Side-chain preferences of an antibody Fv against a Streptomyces bacteriocin

The target is a lactococcin 972 family bacteriocin from Streptomyces, or possibly one domain of it: MAKVAVTASVLLAGMAVATPAQAASGVTRGHIGCFNYSYGDGISTTTVYFHNICKHTATINIWWKDGRIDYMRAATVKANGKGHLKHTGSIKSIYG

The starting binder is an antibody Fv, numbered sequentially along each chain: VH: QVQLVESGGGVVKPGGSLRVSCVVSGFTFSAYWMHWVRQAPGKGLEWVSSINQNGSYTNYAESVKGRFTISRDNAKNSLYLQMNSLRAEDTAVYYCARIRLTENDYYADDPWGQGTLVTVSS VL: QAVVTQPPSVSGAPGQRVIISCTGSGSNIGPDDEVHWYQQLPGTAPKLLIYGNNKRASGVPDRFSGSKSGTSASLAITGLQAEDEADYYCQSVGRNNVIVFGGGTKLTVL

In silico complex, binder last:
């Protein structure tokens, strides 16, 4: 089952527009560089699922924040490869 | 065939500076985090520094913070470690390596270089 | 101190089984953290042996196996052979993205 969590904002003449997609079951989806990614609202941990949609190896970098401590993990993923990373905390940032 | 070749090791006096380099071939260097790991004679492996794929993030062991600088030049397939204010305890073989951070990391081989010896003595 | 601990040495006779442990604190090896293992033959650079707690690197014989429970990981070597004599290191990633190696274990084949 596809997880769909899209946040998009459209600014029209100084008005905030509601995002056209909402997190179904609390799932967030995004795209950065070669990666499509998604993650849900965890209780104490967050798992990020990712897919390298490029035809070359690429690396995704994920930061969690758990209280005052940051955790970063990276995965180098082959072309069209998929993976996931889990850690305690909430997502601080993702870059690829 | 993956190769990592370190160079630039040598003998320096305490307080001196030295730059070690690593030239990479056989894989897409710019796709990977790269690391420096050192091993003092007769001792274990000690992580020194890491740099992400585009150089926007660097990290250092506490023992070298403020003295060592990691950098990379992806156009030249090269990794660097500038070592300043060297101390006797920095004496070690310095390895250039890809280090697996997670099981999701794709590595066809597990390339570490052969190392370059840095000796800090008066 | 919060370090990753390995026994400094283990030994076994050819054909026997040995186990090398790797134990850390939650900040160095937590429940969600992965442990990787490296073999360092004398005079050579380290070589990846086990990754993701229990997956063998390419070309590694199946007599090498890894496992992890909580904050402790183990490397098991069965059918011990003379060429297995080496130093073995576990490795994880700690808080603030610090790479942590265990102190290393020298395996002697008797």
């Amino acid at each position: 089952m596809a997880k769909v969590a899209v946040t998009a904002s459209v600014l029209l003449a100084g008005m905030a527009v509601a995002t056209p997609a909402q997190a179904a079951s609390g799932v967030t989806r995004g795209h950065i560089g070669c990666f499509n990614y998604s993650y849900g609202d965890g209780i104490s941990t967050t798992t990020v699922y990712f897919h390298n949609i490029c035809k070359h190896t690429a690396t995704i970098n994920i930061w969690w924040k758990d209280g005052r401590i940051d955790y970063m993990r990276a995965a180098t993923v082959k072309a069209n490869g998929k993976g996931h990373l889990k850690h305690t905390g909430s997502i601080k940032s993702i870059y690829g | 065939q993956v190769q990592l070749v370190e160079s630039g090791g040598g003998v320096v006096k305490p307080g001196g500076s030295l730059r070690v380099s690593c030239v990479v071939s056989g894989f897409t260097f710019s796709a990977y985090w790269m690391h420096w790991v050192r091993q003092a004679p007769g001792k274990g492996l000690e992580w020194v520094s890491s740099i992400n794929q585009n150089g926007s993030y660097t990290n250092y062991a506490e023992s070298v913070k403020g003295r060592f600088t990691i950098s990379r030049d992806n156009a030249k397939n090269s990794l660097y470690l500038q070592m300043n204010s060297l101390r006797a305890e920095d004496t070690a073989v310095y390895y250039c390596a890809r280090i697996r951070l997670t099981e999701n990391d794709y590595y066809a081989d597990d390339p570490w270089g052969q190392g370059t010896l840095v000796t800090v003595s008066s | 101190q919060a370090v990753v601990t390995q026994p400094p040495s283990v030994s076994g006779a050819p054909g026997q089984r040995v186990i090398i442990s790797c134990t850390g604190s939650g900040s160095n090896i937590g429940p969600d953290d992965e442990v990787h293992w490296y073999q360092q033959l004398p005079g050579t650079a380290p070589k990846l042996l086990i990754y993701g707690n229990n997956k063998r690197a390419s070309g590694v014989p199946d007599r090498f196996s890894g496992s992890k429970s909580g904050t402790s990981a183990s490397l098991a070597i069965t059918g011990l052979q003379a060429e297995d004599e080496a130093d073995y290191y576990c490795q994880s990633v700690g808080r603030n993205n610090v790479i942590v190696f265990g102190g290393g274990t020298k395996l002697t084949v008797l």

The site lies mainly on the target's strands. Heavy-chain CDR-H3 runs along target Ala74 to Lys78, while the light chain gathers around target Arg73, which forms a salt bridge with light-chain Asp33. Nothing here is measured; structures and outcomes alike are computational predictions.

The first variant, heavy-chain A31V/L101M with light-chain N97F, is predicted to enhance affinity and is carried forward. Heavy-chain Met101 rests against target Ala74, which leucine only grazes, while heavy-chain Val31 and light-chain Phe97 keep their predecessors' partners. Added nonpolar contact may explain the gain, though no single substitution can be credited.

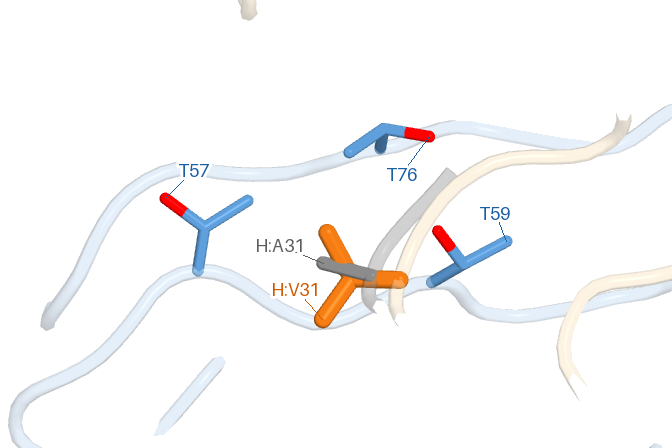
Heavy-chain A31V beside target Thr57, Thr59 and Thr76, with the old side chain gray, the new orange and target residues blue. These views use one predicted model apiece and draw its polar contacts as dashes; the text follows the consensus of the predictions, so the two can differ.

Against the best design so far, heavy-chain Y57W with light-chain F97L is predicted to give a poorer binder. The new residues still meet target Trp63 and Met72 respectively, so the contacts leave the loss unexplained.

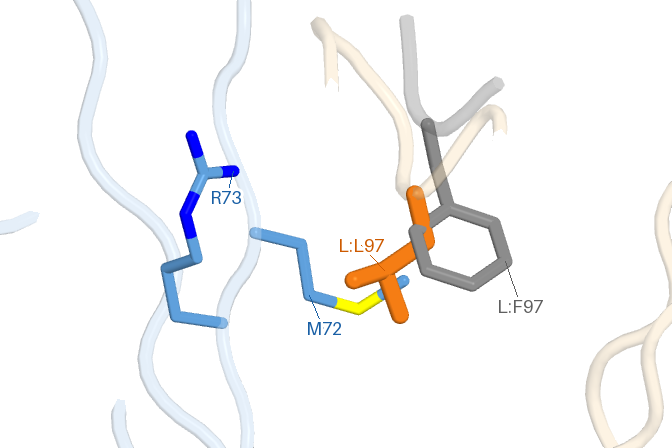
Light-chain F97L near target Met72 and Arg73, with the old binder laid onto the new pose.

When heavy-chain Q53K/Y57R is compared with the best design so far, its computed binding is far inferior. No reliable complex emerges. Two cations probably substitute poorly for a glutamine hydrogen-bonded to target Thr59 and a ring lying against target Trp63.

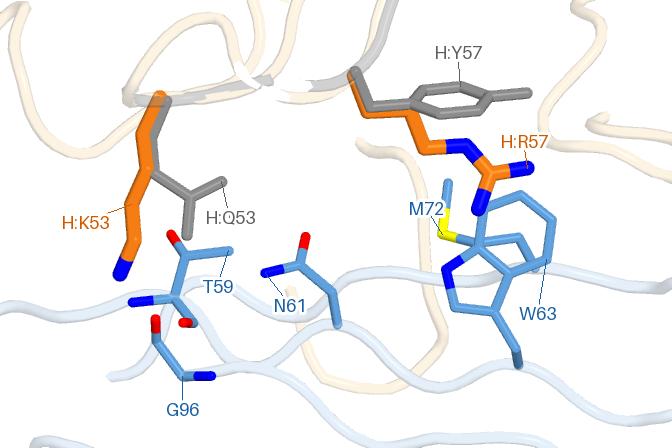
Heavy-chain Q53K/Y57R laid onto the earlier pose, near target Thr59, Asn61 and Trp63.

Should heavy-chain V31D/Y106G and light-chain R95M be made, recognition is expected to deteriorate sharply. The binder cannot be placed with confidence. Glycine removes the ring covering target Thr76 and Val77, and aspartate brings charge toward target Thr57, but any of the three substitutions could be responsible.

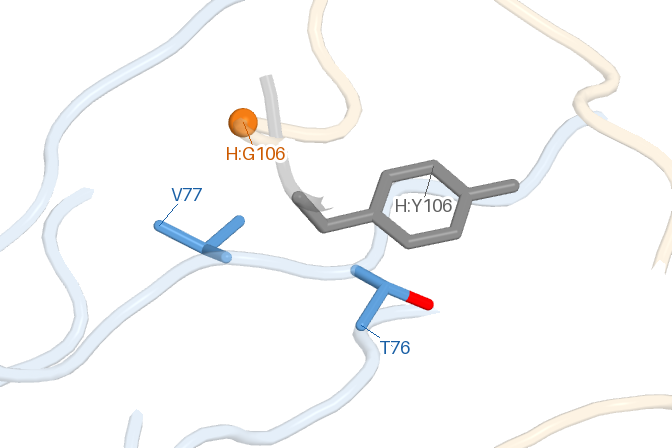
Heavy-chain Y106G beside target Thr76 and Val77.

Heavy-chain Y32R/T102R is modelled as strongly affinity-reducing. Its binding geometry is uncertain. Heavy-chain Thr102 sits against target Arg73 and Leu85 and bonds to the Ala74 backbone, so an arginine there may suffer both crowding and repulsion.

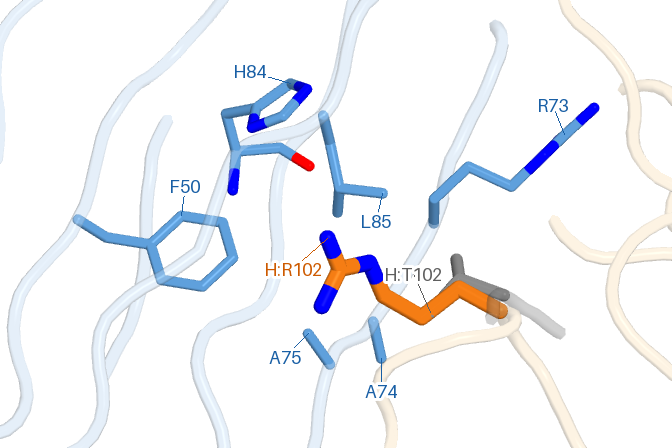
Heavy-chain T102R laid onto the earlier pose, near target Arg73, Ala74 and Leu85.

Heavy-chain Y32G/Y106W is predicted to leave binding about unchanged and is not retained. Glycine gives up most contact with target Thr76, whereas tryptophan makes a backbone hydrogen bond to that residue and reaches target Lys78. The effects may cancel.

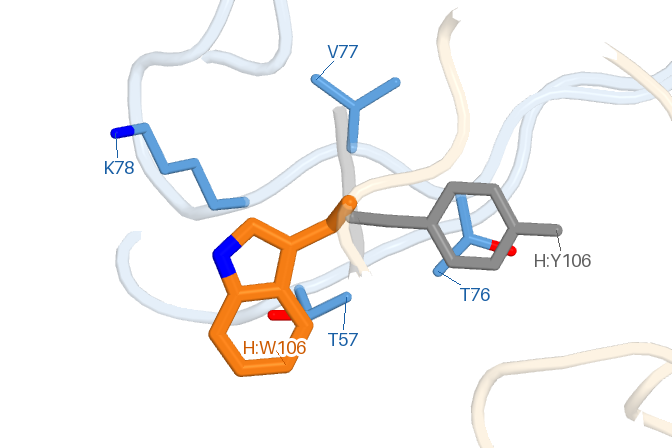
Heavy-chain Y106W beside target Thr76, Val77 and Lys78.

The computed binding of heavy-chain V31T with light-chain V93M is indistinguishable from that of the best design so far, which stands. Both positions keep their hydrogen bonds, to target Thr59 and Arg73 respectively. These bonds use the binder's backbone, which may explain the tolerance.

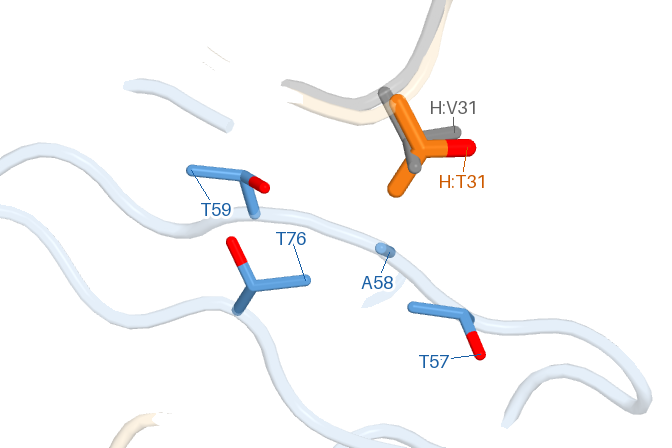
Heavy-chain V31T beside target Thr57, Ala58 and Thr59.

With heavy-chain T102Q/Y106Q and light-chain G94R, recognition is expected to deteriorate. Heavy-chain Gln102 bonds to target Arg73 instead of the Ala74 backbone, and heavy-chain Gln106 leaves target Thr76 and Val77 for Lys78. Light-chain Arg94 finds no lasting partner, and light-chain hydrogen bonds to target Arg73 and His87 disappear.

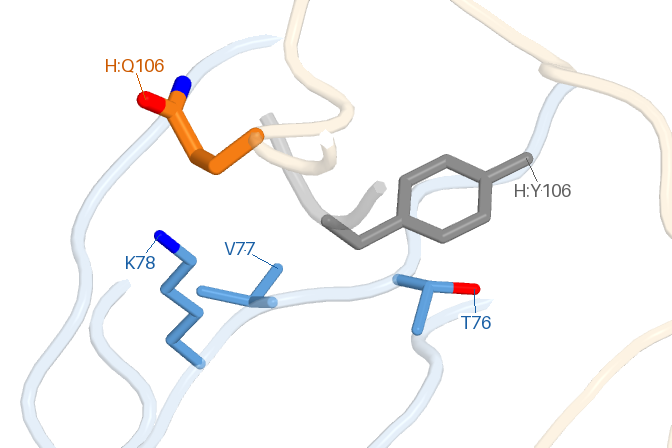
Heavy-chain Y106Q beside target Thr76, Val77 and Lys78.

Heavy-chain Y106I with light-chain G94L/R95L greatly reduces predicted affinity. The isoleucine stays engaged with target Thr76 to Lys78, but light-chain Leu95 lacks arginine's contact with target Ile69, and the same two light-chain hydrogen bonds vanish. Both variants replacing light-chain Gly94 share that loss, suggesting that the loop needs glycine's flexibility.

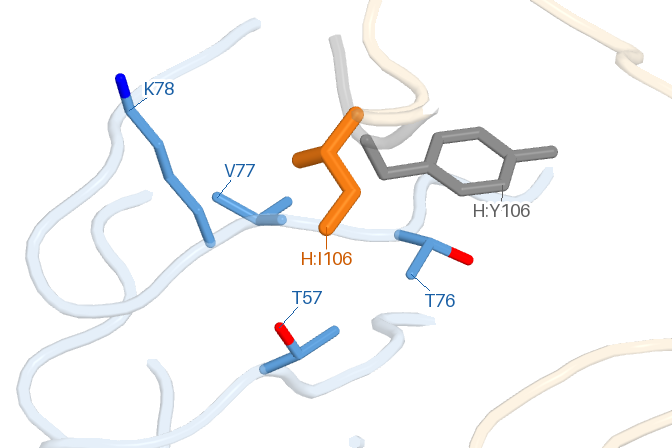
Heavy-chain Y106I beside target Thr76, Val77 and Lys78.

Heavy-chain Y106F/Y107N is predicted to give a better binder and becomes the best design so far. Without its hydroxyl, the ring at 106 shifts from target Thr76 and Val77 to Val77 and Lys78, and heavy-chain Met101 gains target Met72. Heavy-chain position 107 has no persistent contact before or after, so any contribution is presumably indirect.

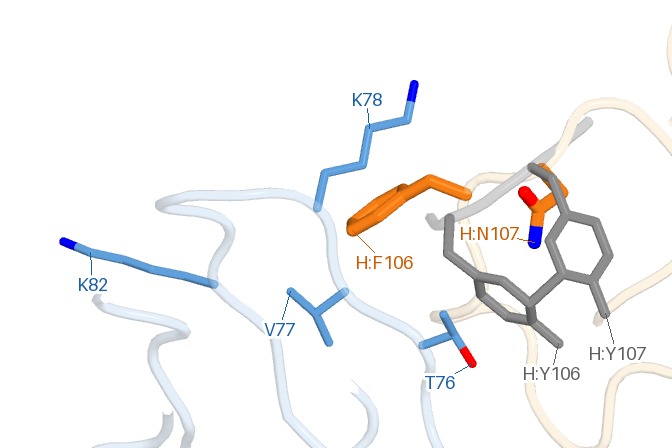
Heavy-chain Y106F/Y107N near target Thr76, Val77, Lys78 and Lys82.

Set against this design, heavy-chain N52E/D105R/F106R shows far inferior computed binding. No dependable pose is found. It replaces an aspartate bonded to the target Thr76 backbone and the neighbouring ring with arginines, which target Lys78 and Lys82 may repel.

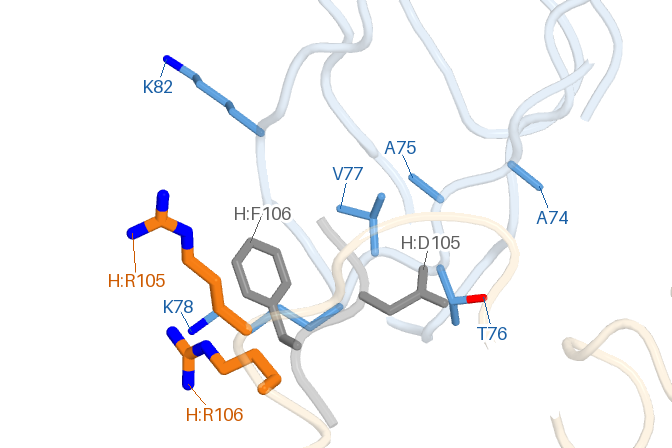
Heavy-chain D105R/F106R near target Thr76, Lys78 and Lys82.

If heavy-chain T102S/N104F is made, recognition is expected to improve, and both substitutions are kept. Where asparagine touches target Phe50 and bonds to the His84 backbone, phenylalanine spreads over target Phe50, Ala75, Val77, Lys82 and Gly83 and pairs its backbone with Thr76. This largely nonpolar patch plausibly suits a ring. The serine may also help, since it recovers a hydrogen bond to target Ala74 that threonine has lost in the preceding design.

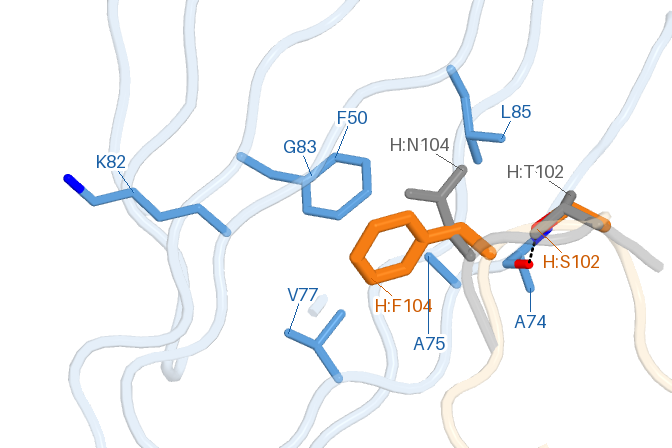
Heavy-chain T102S/N104F among target Phe50, Ala74, Ala75, Val77 and Leu85.

Heavy-chain Y32L/S102H is strongly affinity-reducing in the prediction. Leucine loses tyrosine's contact with target Thr76, and histidine keeps only target Leu85. Heavy-chain Phe104 also leaves target Phe50 and Ala75, as though bulk at 102 displaces the loop.

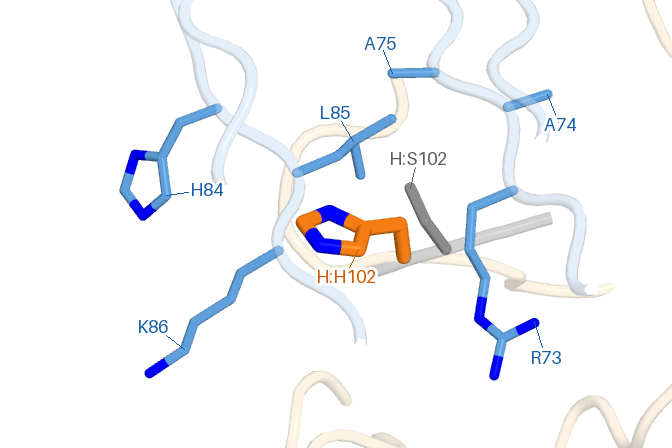
Heavy-chain S102H beside target Arg73, Ala74 and Leu85.

Light-chain V93Y/F97Y is predicted to leave binding much the same and is set aside. Light-chain Tyr93 loses the backbone bond to target Arg73, and light-chain Tyr97 withdraws from target Trp63 and Met72. The contacts do not explain why this costs so little.

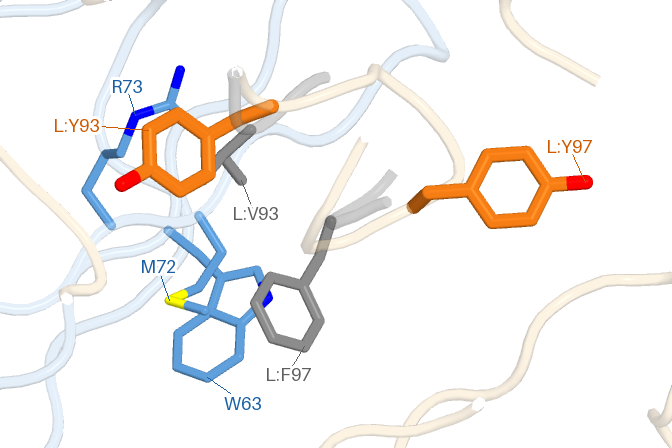
Light-chain V93Y/F97Y near target Trp63, Met72 and Arg73.

For heavy-chain S102R with light-chain D33W, modelled binding is far inferior to that of the best design so far. The complex has no trustworthy arrangement. Tryptophan removes the salt-bridge partner of target Arg73 while arginine adds a like charge nearby, and either could be damaging.

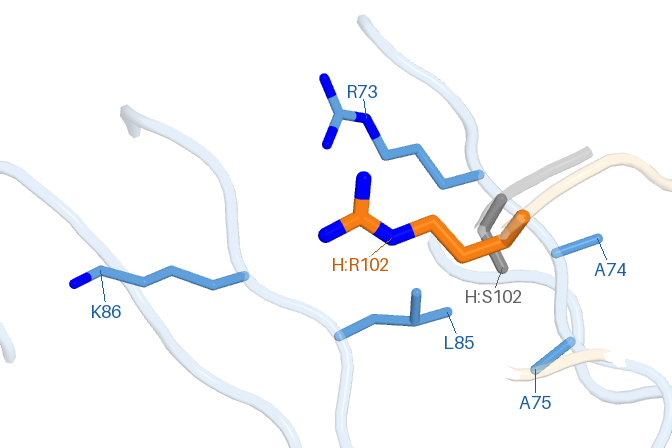
Heavy-chain S102R beside target Arg73, Ala74 and Leu85.

Should heavy-chain S102H be paired with light-chain V93L, recognition is expected to deteriorate greatly. Heavy-chain positions 101 and 102 again lose their bonds to target Ala74, and heavy-chain Phe104 slips off target Val77 and Lys82. Since variants with methionine or tyrosine at light-chain 93 are neutral, histidine is the likelier cause.

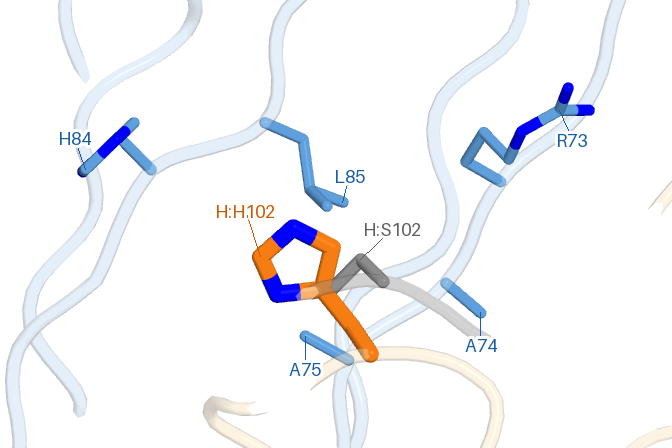
Heavy-chain S102H near target Arg73, Ala74, His84 and Leu85.

Heavy-chain M101L/F106I is computed to enhance affinity and is carried forward. The restored leucine keeps the backbone pairing with target Ala74 and adds contact with Met72. Isoleucine covers less of the target than phenylalanine but pairs its backbone with target Thr76. This suggests that the earlier isoleucine variant suffered from its light-chain substitutions, although the backgrounds differ.

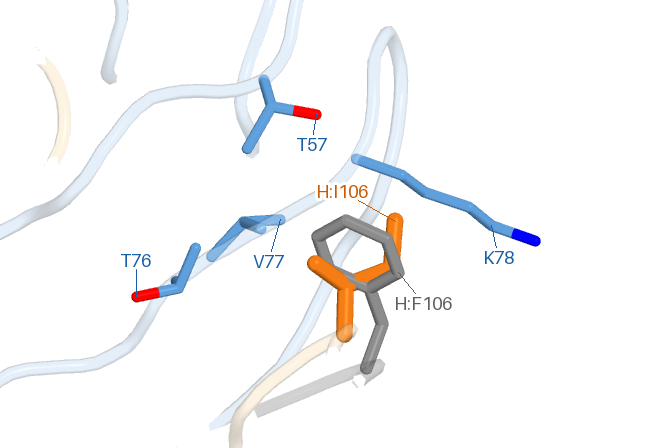
Heavy-chain F106I beside target Thr57, Thr76 and Lys78.

Heavy-chain S102M with light-chain R95S is predicted to give a much poorer binder. Methionine still touches target Arg73 and Leu85, but both hydrogen bonds to target Ala74 go, and heavy-chain Phe104 loses target Phe50 and Ala75. Light-chain Ser95 falls short of target Ile69.

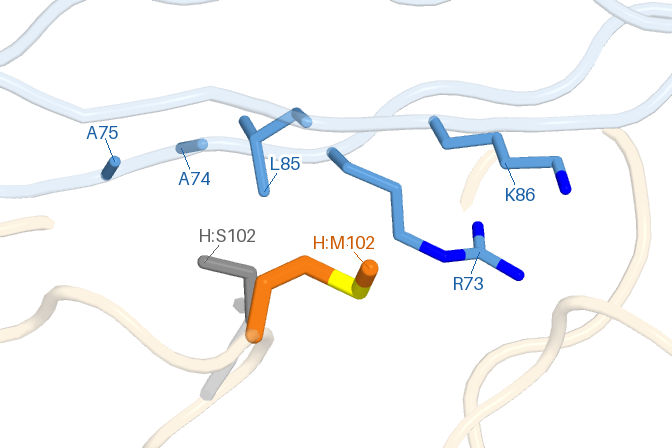
Heavy-chain S102M beside target Arg73, Ala74 and Leu85.

The best design overall carries heavy-chain A31V/T102S/N104F/Y106I/Y107N and light-chain N97F, has a confidently modelled interface, and is predicted to bind far better than the start: VH: QVQLVESGGGVVKPGGSLRVSCVVSGFTFSVYWMHWVRQAPGKGLEWVSSINQNGSYTNYAESVKGRFTISRDNAKNSLYLQMNSLRAEDTAVYYCARIRLSEFDINADDPWGQGTLVTVSS VL: QAVVTQPPSVSGAPGQRVIISCTGSGSNIGPDDEVHWYQQLPGTAPKLLIYGNNKRASGVPDRFSGSKSGTSASLAITGLQAEDEADYYCQSVGRNFVIVFGGGTKLTVL

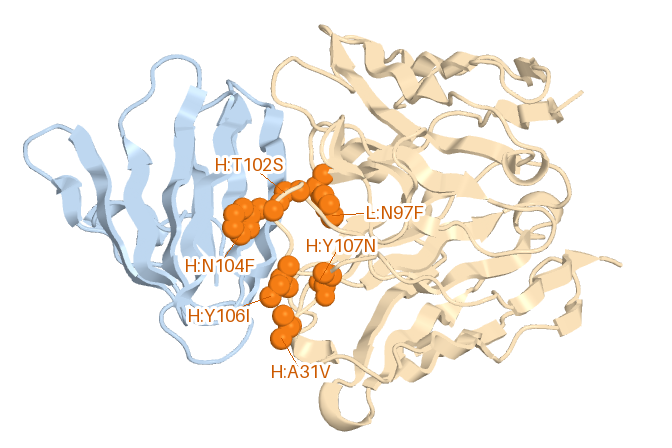
The final complex, with the target pale blue, the binder pale orange and side chains that differ from the start as orange spheres.

The predictions favor a CDR-H3 whose backbone pairs with target Ala74 and Thr76, although no substitution is tested alone. In the heavy chain, this means a small hydroxyl residue at 102, phenylalanine at 104 for the patch around target Phe50, and nonpolar side chains at 101 and 106. In the light chain, they favor keeping Asp33 opposite target Arg73, glycine at 94, and a long arginine at 95 across target Ile69 and Tyr71, while positions 93 and 97 appear more permissive. They disfavor bulk at heavy-chain 102 and new positive charges, particularly near target Arg73, Lys78 and Lys82.